Mutating an antibody Fv against a bacterial SH3 domain-containing protein

The target was an SH3 domain-containing protein from Verrucomicrobiota, possibly a single domain of a larger chain. Its site combined several loops with strand and helix residues near the C-terminus.

Target sequence: MQRFTANSDYEEQDRRPIRLDVGDEVTAGPPDRAWPGWIWATDRDGNHGYIPEDDLQAIDGGRFRVTRAFDPTVLTIRRGDRLESLRQIHGWHWCRNEAGAEGWVAGYLLRPE

Starting Fv: VH: QVQLQESGPGLVKPSETLSLTCTVSGFDDDNSIIHWVRQAPGKGLEWLGVINYEGSTFYNTPFTSRLTISVDTSKNQFSLKLSSVTAADTAVYYCARQHNSTLDHWGQGTLVTVSS VL: EIVLTQSPDFQSVTPKEKVTITCRASQSVGKNLHWYQQKPDQSPKLLIKHASELASGIPSRFSGSGSGTDFTLTINSLEAEDAATYYCQQFVRARITFGQGTKLEIK

Modelled complex:
Amino acid sequence: MQRFTANSDYEEQDRRPIRLDVGDEVTAGPPDRAWPGWIWATDRDGNHGYIPEDDLQAIDGGRFRVTRAFDPTVLTIRRGDRLESLRQIHGWHWCRNEAGAEGWVAGYLLRPE
Amino acid sequence: QVQLQESGPGLVKPSETLSLTCTVSGFDDDNSIIHWVRQAPGKGLEWLGVINYEGSTFYNTPFTSRLTISVDTSKNQFSLKLSSVTAADTAVYYCARQHNSTLDHWGQGTLVTVSS
Amino acid sequence: EIVLTQSPDFQSVTPKEKVTITCRASQSVGKNLHWYQQKPDQSPKLLIKHASELASGIPSRFSGSGSGTDFTLTINSLEAEDAATYYCQQFVRARITFGQGTKLEIK
Repeated sequence: MQRFTANSDYEEQDRRPIRLDVGDEVTAGPPDRAWPGWIWATDRDGNHGYIPEDDLQAIDGGRFRVTRAFDPTVLTIRRGDRLESLRQIHGWHWCRNEAGAEGWVAGYLLRPE
Repeated sequence: QVQLQESGPGLVKPSETLSLTCTVSGFDDDNSIIHWVRQAPGKGLEWLGVINYEGSTFYNTPFTSRLTISVDTSKNQFSLKLSSVTAADTAVYYCARQHNSTLDHWGQGTLVTVSS
Repeated sequence: EIVLTQSPDFQSVTPKEKVTITCRASQSVGKNLHWYQQKPDQSPKLLIKHASELASGIPSRFSGSGSGTDFTLTINSLEAEDAATYYCQQFVRARITFGQGTKLEIK
């Protein structure tokens, strides 16, 4: 468990985030390298999002089964917030703030305590 | 107050590596987040990538194979290296400081020309 | 990737006119849309942050509005020093893109 201080404000504005449970199936969209280690994927309802490739198991040609539930929440942060990093993967951290709210934070927005 | 100054050679030969530094002063300690942005002559602004004081980076997708951004905290210097350059890499290169979601301080820029 | 499309690309204007520049995002960016002014041979300068908030030291003749996908920069009673190129910028998913720019020239 690693502790950080937010070195910038950030509030995510993505309005159509994909949420997935274990066993759900997704299809990979067109190849997209915006976030190495993350797959641009689409669920059966047409929602899209980047999913860690580590949390997907290939089935066949571009289809994947979800092996770890995916919560798309990006944590709203303000400079100086104290955060615990619970998971770090491919340049992003799943963090918890002092109020107990959890969500993703881009690694470059964090400074180790 | 924060000030940024880019420096590097003005001319680079094709296929070689472009190397620039951004010297930052007026830092509010270890909280700097520095972006690199370039502008080809007569063209718009193109984001290259970002680095924080800890050395954590994100690169814009077209540059992920050629771009390295680094920091030397002992000198308050941020560096950019772009390998295998072509004429398309001719541009003014800026470093800029992030404040929240904006780039509130910019260096004056340095022109790099890629030519034989 | 979020694409920002500005309109117009170029406009020749008379001093004291009201000028409106638009920026359309390919996806909602909420209010995470910012404007920069770049005068000839100068670096960009932050003008408007979070769609509508003037940056420090910016004259009140500049204003911004919008949310989601459609944004407007307005210059009320244009002055000669406002001859510049204007860029919008978004910051969604921790990545930056810029619009292609709008160049204003004073007649």

All structures and binding effects described here were computed, and none was measured. Numbering is sequential along each chain; antibody residues are marked VH or VL, and unmarked residues belong to the target. Each design was made from and compared with the parent sequence, the best found so far, and mutations were carried forward only where stated.

The first design, VH I33T+V50F, altered an isoleucine lying against Asn7 and Tyr108 and a valine that also met Tyr108. The modelled interface deteriorated sharply, and no reliable pose emerged. A less hydrophobic threonine or a bulkier phenylalanine may have spoiled the fit around Tyr108.

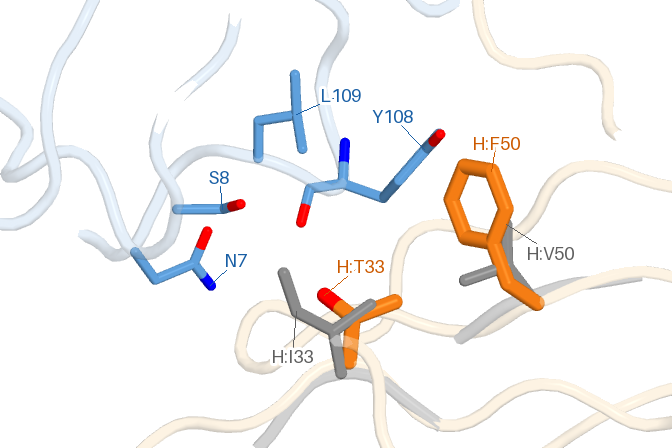
VH I33T+V50F overlaid on the parent pose, with old side chains gray, new ones orange, and target residues including Asn7 and Tyr108 blue. The close-ups each come from a single predicted structure, whose polar contacts are dashed; the text counts only contacts that most of the models share.

In VH N31D + VL R95Y, the original asparagine touched Asn7 and Arg79, and the arginine touched Trp35. The pair was predicted to boost binding and entered the parent sequence. VH Asp31 formed a salt bridge with Arg79, VL Tyr95 met Ala34, and VL Arg93 gained a salt bridge with Asp32. Better charge pairing plausibly contributed, although neither mutation was tested alone.

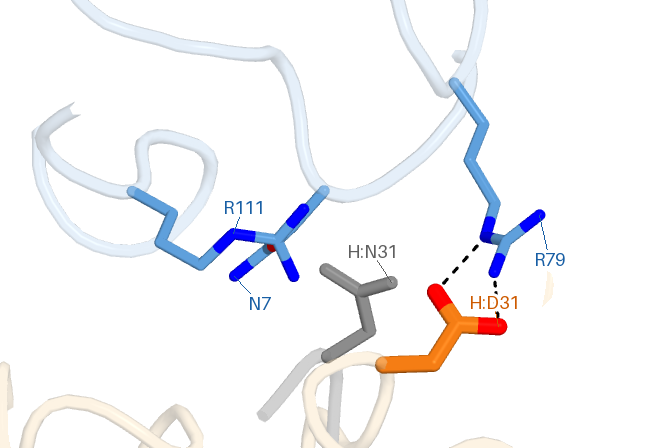
VH N31D beside Asn7, Arg79 and Arg111.

VL A94H+Y95R replaced an alanine that rested on Trp92 and Tyr108, its backbone hydrogen-bonding to Tyr10 and Tyr108, and the tyrosine beside Ala34. This was predicted to be severely damaging. The histidine reached further among the target's aromatic residues and the arginine returned to Trp35, while VH Thr61 left Arg33. The contacts did not readily explain so large a loss, though burying a bulky, polar histidine may have been costly.

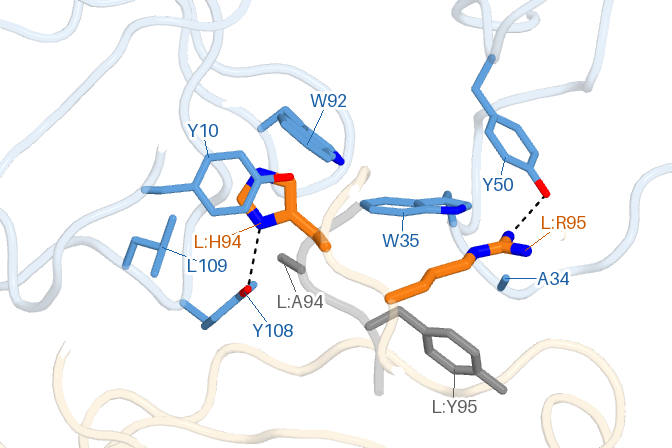
VL A94H+Y95R among Tyr10, Trp35, Trp92 and Tyr108.

VH D30E+N100H changed an aspartate with no consistent partner and an asparagine against Asp9. Both together were predicted to be tolerated, without benefit. The glutamate paired with Arg111 and the histidine hydrogen-bonded to Asp9, polar gains perhaps offset by the cost of shedding water.

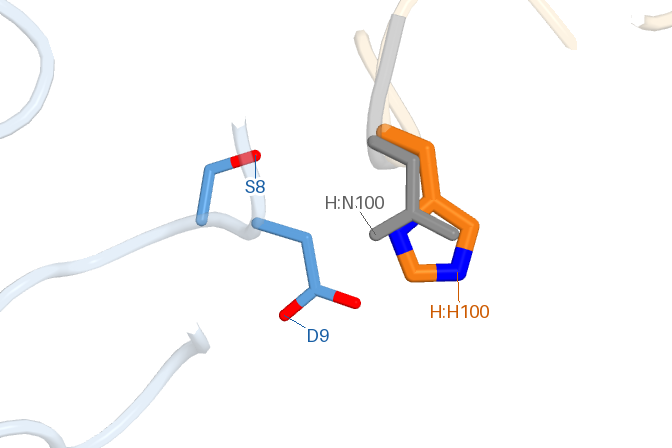
VH N100H beside Ser8 and Asp9.

Next came VL F91W+V92G, where the phenylalanine contacted Tyr108 and, through its backbone, Tyr10, while the valine only grazed Tyr10 and Glu12. The modelled interface improved, and both mutations were kept. The tryptophan lay against Tyr10, Tyr108 and Leu109 and hydrogen-bonded to Tyr108; the glycine stayed peripheral. The larger ring may have filled this patch better, or glycine may have relaxed the loop.

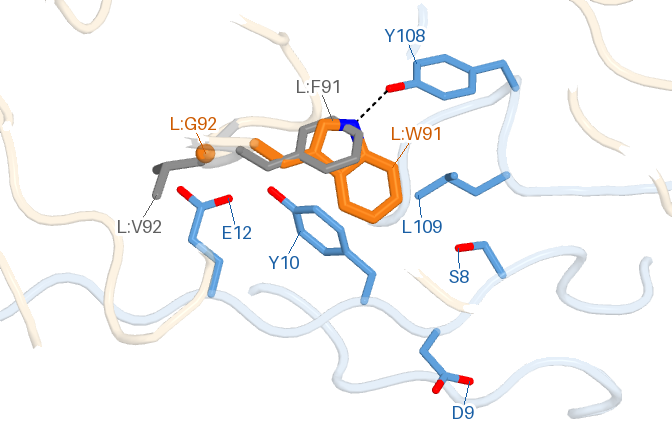
VL F91W+V92G with Tyr10, Glu12, Tyr108 and Leu109.

VH H99W + VL W91V exchanged that tryptophan along with a histidine hydrogen-bonded to Arg79. The combination was predicted to diminish binding. VH Trp99 touched Arg79 without the hydrogen bond, and VL Val91 reached only Tyr10. Either the missing bond or the reduced hydrophobic coverage could have been responsible.

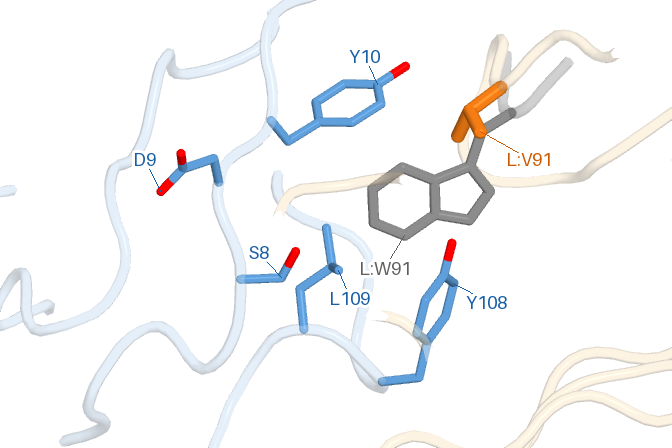
VL W91V near Tyr10, Tyr108 and Leu109.

VH F58L + VL W91F varied the same tryptophan and a phenylalanine lying on Trp35 and Tyr108. Predicted binding was essentially unchanged. VH Leu58 retained both partners, while VL Phe91 kept only its contacts with Tyr10. This suggested that VH 58 did not require a ring and that a smaller aromatic could serve at VL 91, unless opposing effects cancelled.

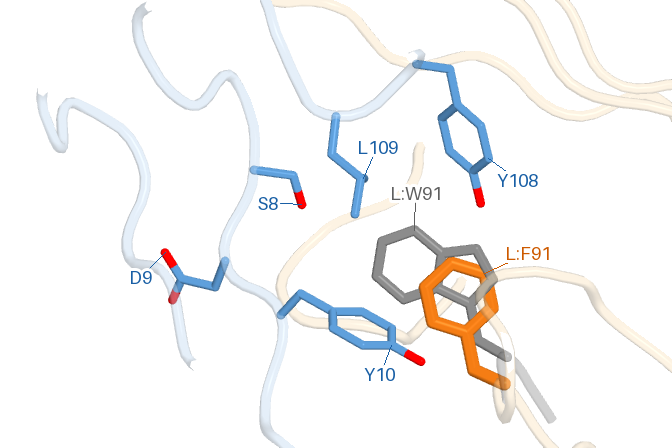
VL W91F near Tyr10, Tyr108 and Leu109.

VL W91N+A94G changed two residues that both contacted Tyr10 and Tyr108, with the alanine also meeting Trp92. The design was predicted to be highly damaging and could not be placed confidently on the target. It probably stripped nonpolar surface from the aromatic patch, and glycine may also have loosened CDR-L3.

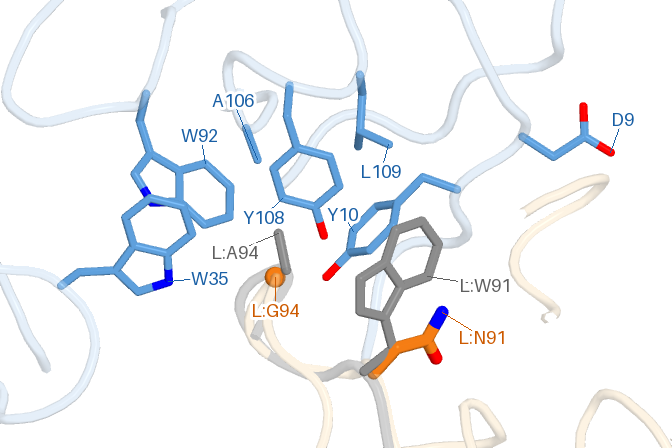
VL W91N+A94G with Tyr10, Trp92, Tyr108 and Leu109.

In VH D31Y+F58W, the outgoing aspartate paired with Arg79 and made a backbone hydrogen bond to Asn7; the phenylalanine covered Trp35 and Tyr108. The modelled interface deteriorated. The tyrosine spread over Thr5, Asn7, Arg79, Gly80 and Arg111, and the tryptophan added a hydrogen bond to the Ala34 backbone. These gains apparently did not repay the loss of Arg79's salt bridge and its hydrogen bond with VH His99.

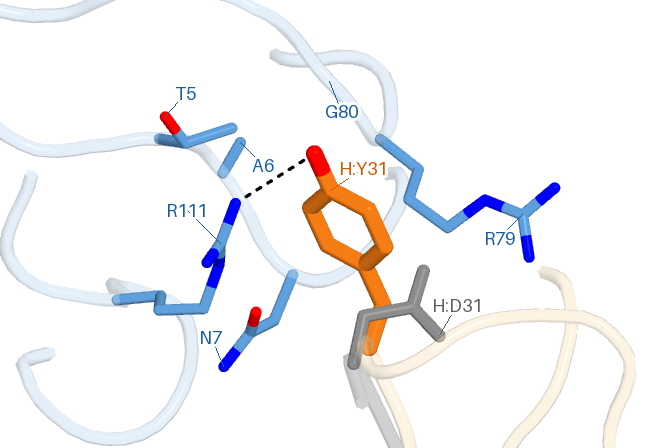
VH D31Y among Thr5, Asn7, Arg79 and Arg111.

VH E54R + VL G92M replaced a glutamate against Arg111 and Pro112 and a glycine that skimmed Tyr10 and Glu12. The mutations were predicted to be tolerated but brought no gain. The arginine contacted only Pro112 and the methionine met Glu12, consistent with permissive positions at the rim.

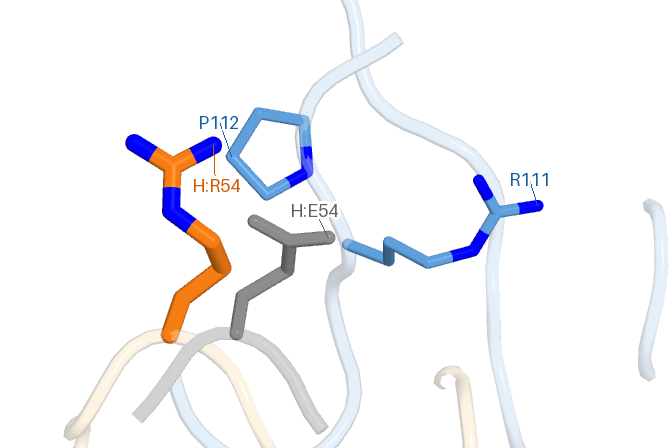
VH E54R beside Arg111 and Pro112.

VH S32P+V50D involved a serine in marginal contact with Asn7 and the valine on Tyr108. Predicted binding diminished greatly, leaving no dependable pose. Burying a charge against Tyr108 was a plausible cause, as was distortion of CDR-H1 by proline.

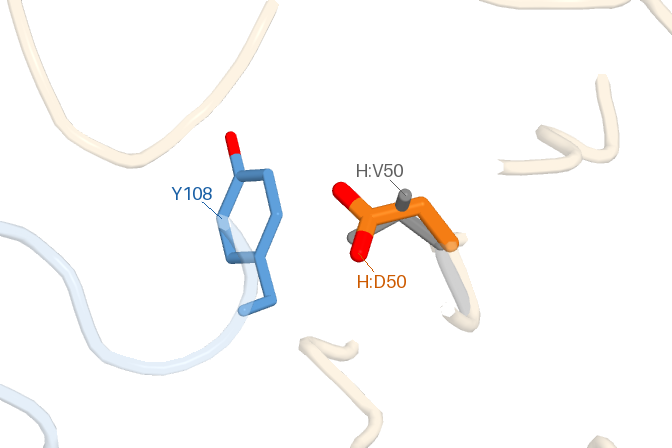
VH V50D overlaid on the parent pose beside Tyr108.

VH S32E+I33L changed that serine again, together with the isoleucine then touching Asn7 and Leu109. The modelled interface neither improved nor deteriorated appreciably. The glutamate formed a salt bridge with Arg79 and the leucine met Tyr108. Because VH Asp31 already engaged Arg79, another acid may have added little.

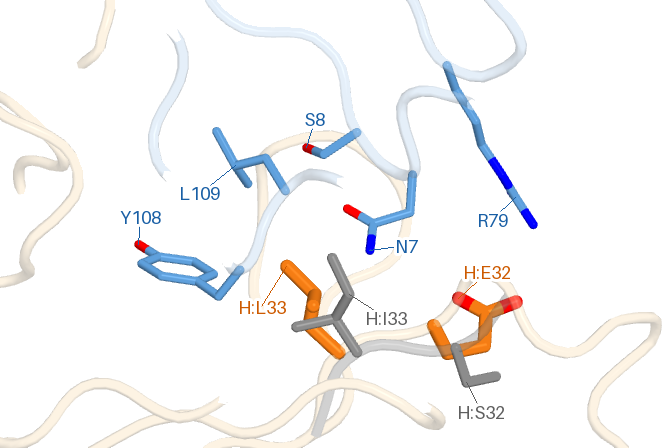
VH S32E+I33L with Asn7, Arg79, Tyr108 and Leu109.

In VH E54Y+Q98E, the original glutamate rested on Arg111 and Pro112, and the glutamine hydrogen-bonded to Ser8. This pairing was predicted to be damaging. Both replacements kept those partners, so their direct contacts offered no explanation, although VL Trp91 lost Leu109 and VH Asp31 lost its backbone bond to Asn7.

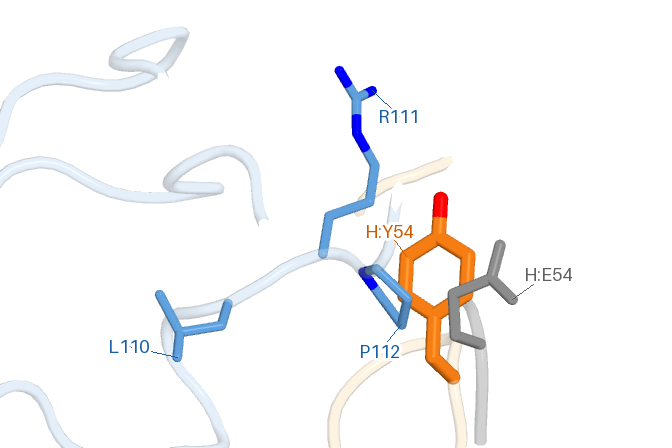
VH E54Y beside Leu110, Arg111 and Pro112.

VH E54Y+F58M combined the same mutation beside Arg111 and Pro112 with replacement of the phenylalanine on Trp35 and Tyr108. It was predicted to be advantageous and became the parent sequence. Both positions held their partners, the methionine also reached Ala34, and VH Asp31 gained a salt bridge with Arg111. Flexible methionine may have followed this surface more closely. The contrast with the preceding design also cast suspicion on VH Q98E, which introduced a negative charge near the acidic Asp9.

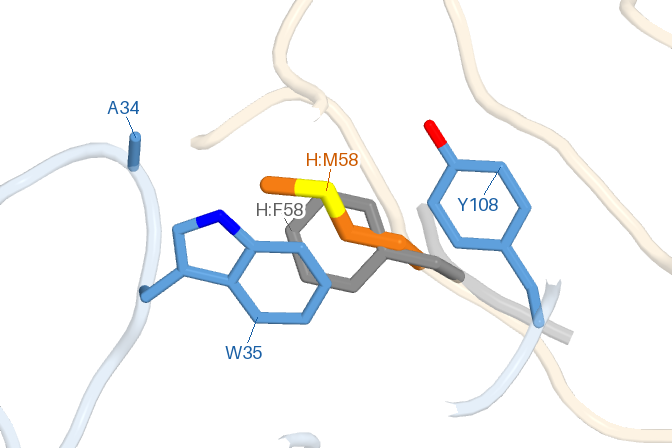
VH F58M with Ala34, Trp35 and Tyr108.

VH N100G + VL R93Q replaced an asparagine bonded through its backbone to Ser8 and Asp9, and an arginine that paired with Asp32 and leaned on Tyr50. Here the modelled interface deteriorated. The glycine scarcely reached Ser8, while the glutamine kept backbone bonds to Tyr10 and Trp35 but lost Asp32 and Tyr50. A looser CDR-H3 and the missing salt bridge were both credible causes.

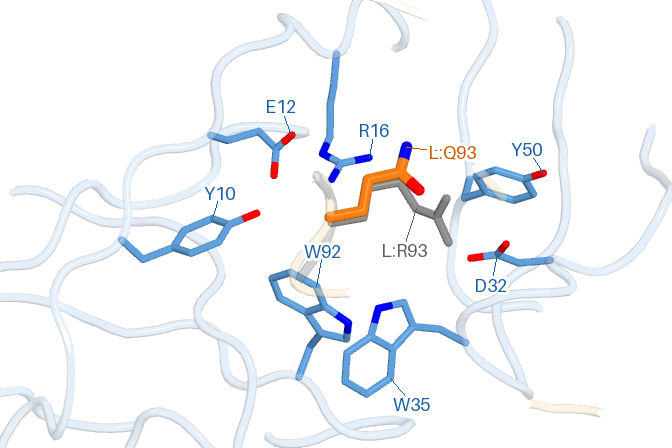
VL R93Q among Tyr10, Asp32, Trp35 and Tyr50.

VH D31Y+N52Y changed the aspartate bridging Arg79 and Arg111 and an asparagine hydrogen-bonded to the backbone of Tyr108 and Leu110. It was predicted to diminish binding drastically, and no trustworthy pose was obtained. The large rings probably could not reproduce these close polar interactions and may have clashed with the target.

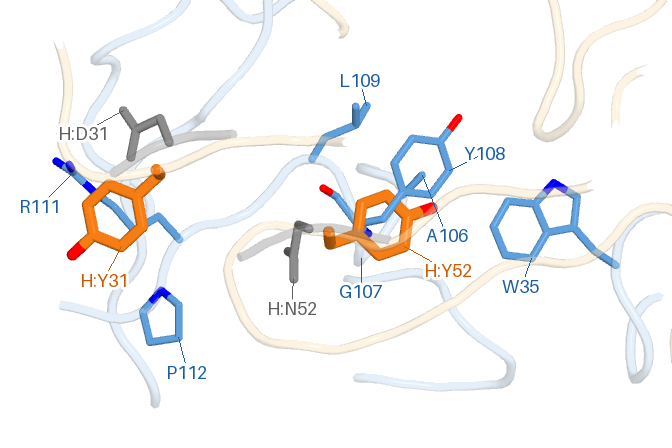
VH D31Y+N52Y overlaid on the parent pose near Gly107, Tyr108 and Arg111.

VH Y54E+H99Y altered the tyrosine on Arg111 and Pro112 and the histidine against Arg79. The pair was predicted to be tolerated, with little net change. The glutamate touched only Pro112, and VH Tyr99 maintained contact with Arg79. VH Tyr54 therefore seemed dispensable, although compensation by VH Tyr99 could not be excluded.

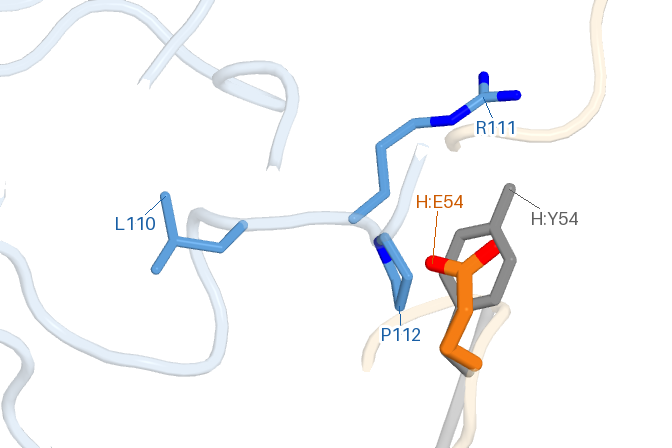
VH Y54E beside Leu110, Arg111 and Pro112.

The best design overall carried VH N31D+E54Y+F58M and VL F91W+V92G+R95Y. Its interface was modelled with confidence and was greatly improved over that of the starting Fv.

Final Fv: VH: QVQLQESGPGLVKPSETLSLTCTVSGFDDDDSIIHWVRQAPGKGLEWLGVINYYGSTMYNTPFTSRLTISVDTSKNQFSLKLSSVTAADTAVYYCARQHNSTLDHWGQGTLVTVSS VL: EIVLTQSPDFQSVTPKEKVTITCRASQSVGKNLHWYQQKPDQSPKLLIKHASELASGIPSRFSGSGSGTDFTLTINSLEAEDAATYYCQQWGRAYITFGQGTKLEIK

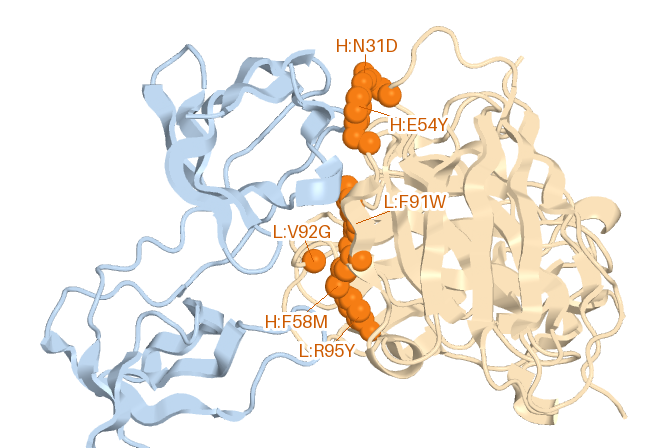
The final complex, with the target pale blue, the Fv pale orange and side chains that differ from the start as orange spheres.

Taken together, the predictions favored a close nonpolar fit around Tyr108 and its neighbors Tyr10, Trp35, Trp92 and Leu109. This meant an aromatic residue at VL 91, a small alanine at VL 94, aliphatic residues at VH 33 and 50, and a hydrophobic side chain such as methionine at VH 58. Around that core, they favored an acid at VH 31 facing Arg79 and Arg111, arginine at VL 93 facing Asp32, and neutral amides at VH 52, 98 and 100, which hydrogen-bonded to the Tyr108 and Leu110 backbone and to Ser8 and Asp9. VH 54 and VL 92 accepted varied chemistry.

Since mutations came in pairs, these individual preferences remained inferences. The predictions argued against bulk or charge at VH 50, tyrosine at VH 31 or 52, small residues at VL 91, and histidine or glycine at VL 94. Extra contacts or salt bridges did not by themselves ensure better predicted binding.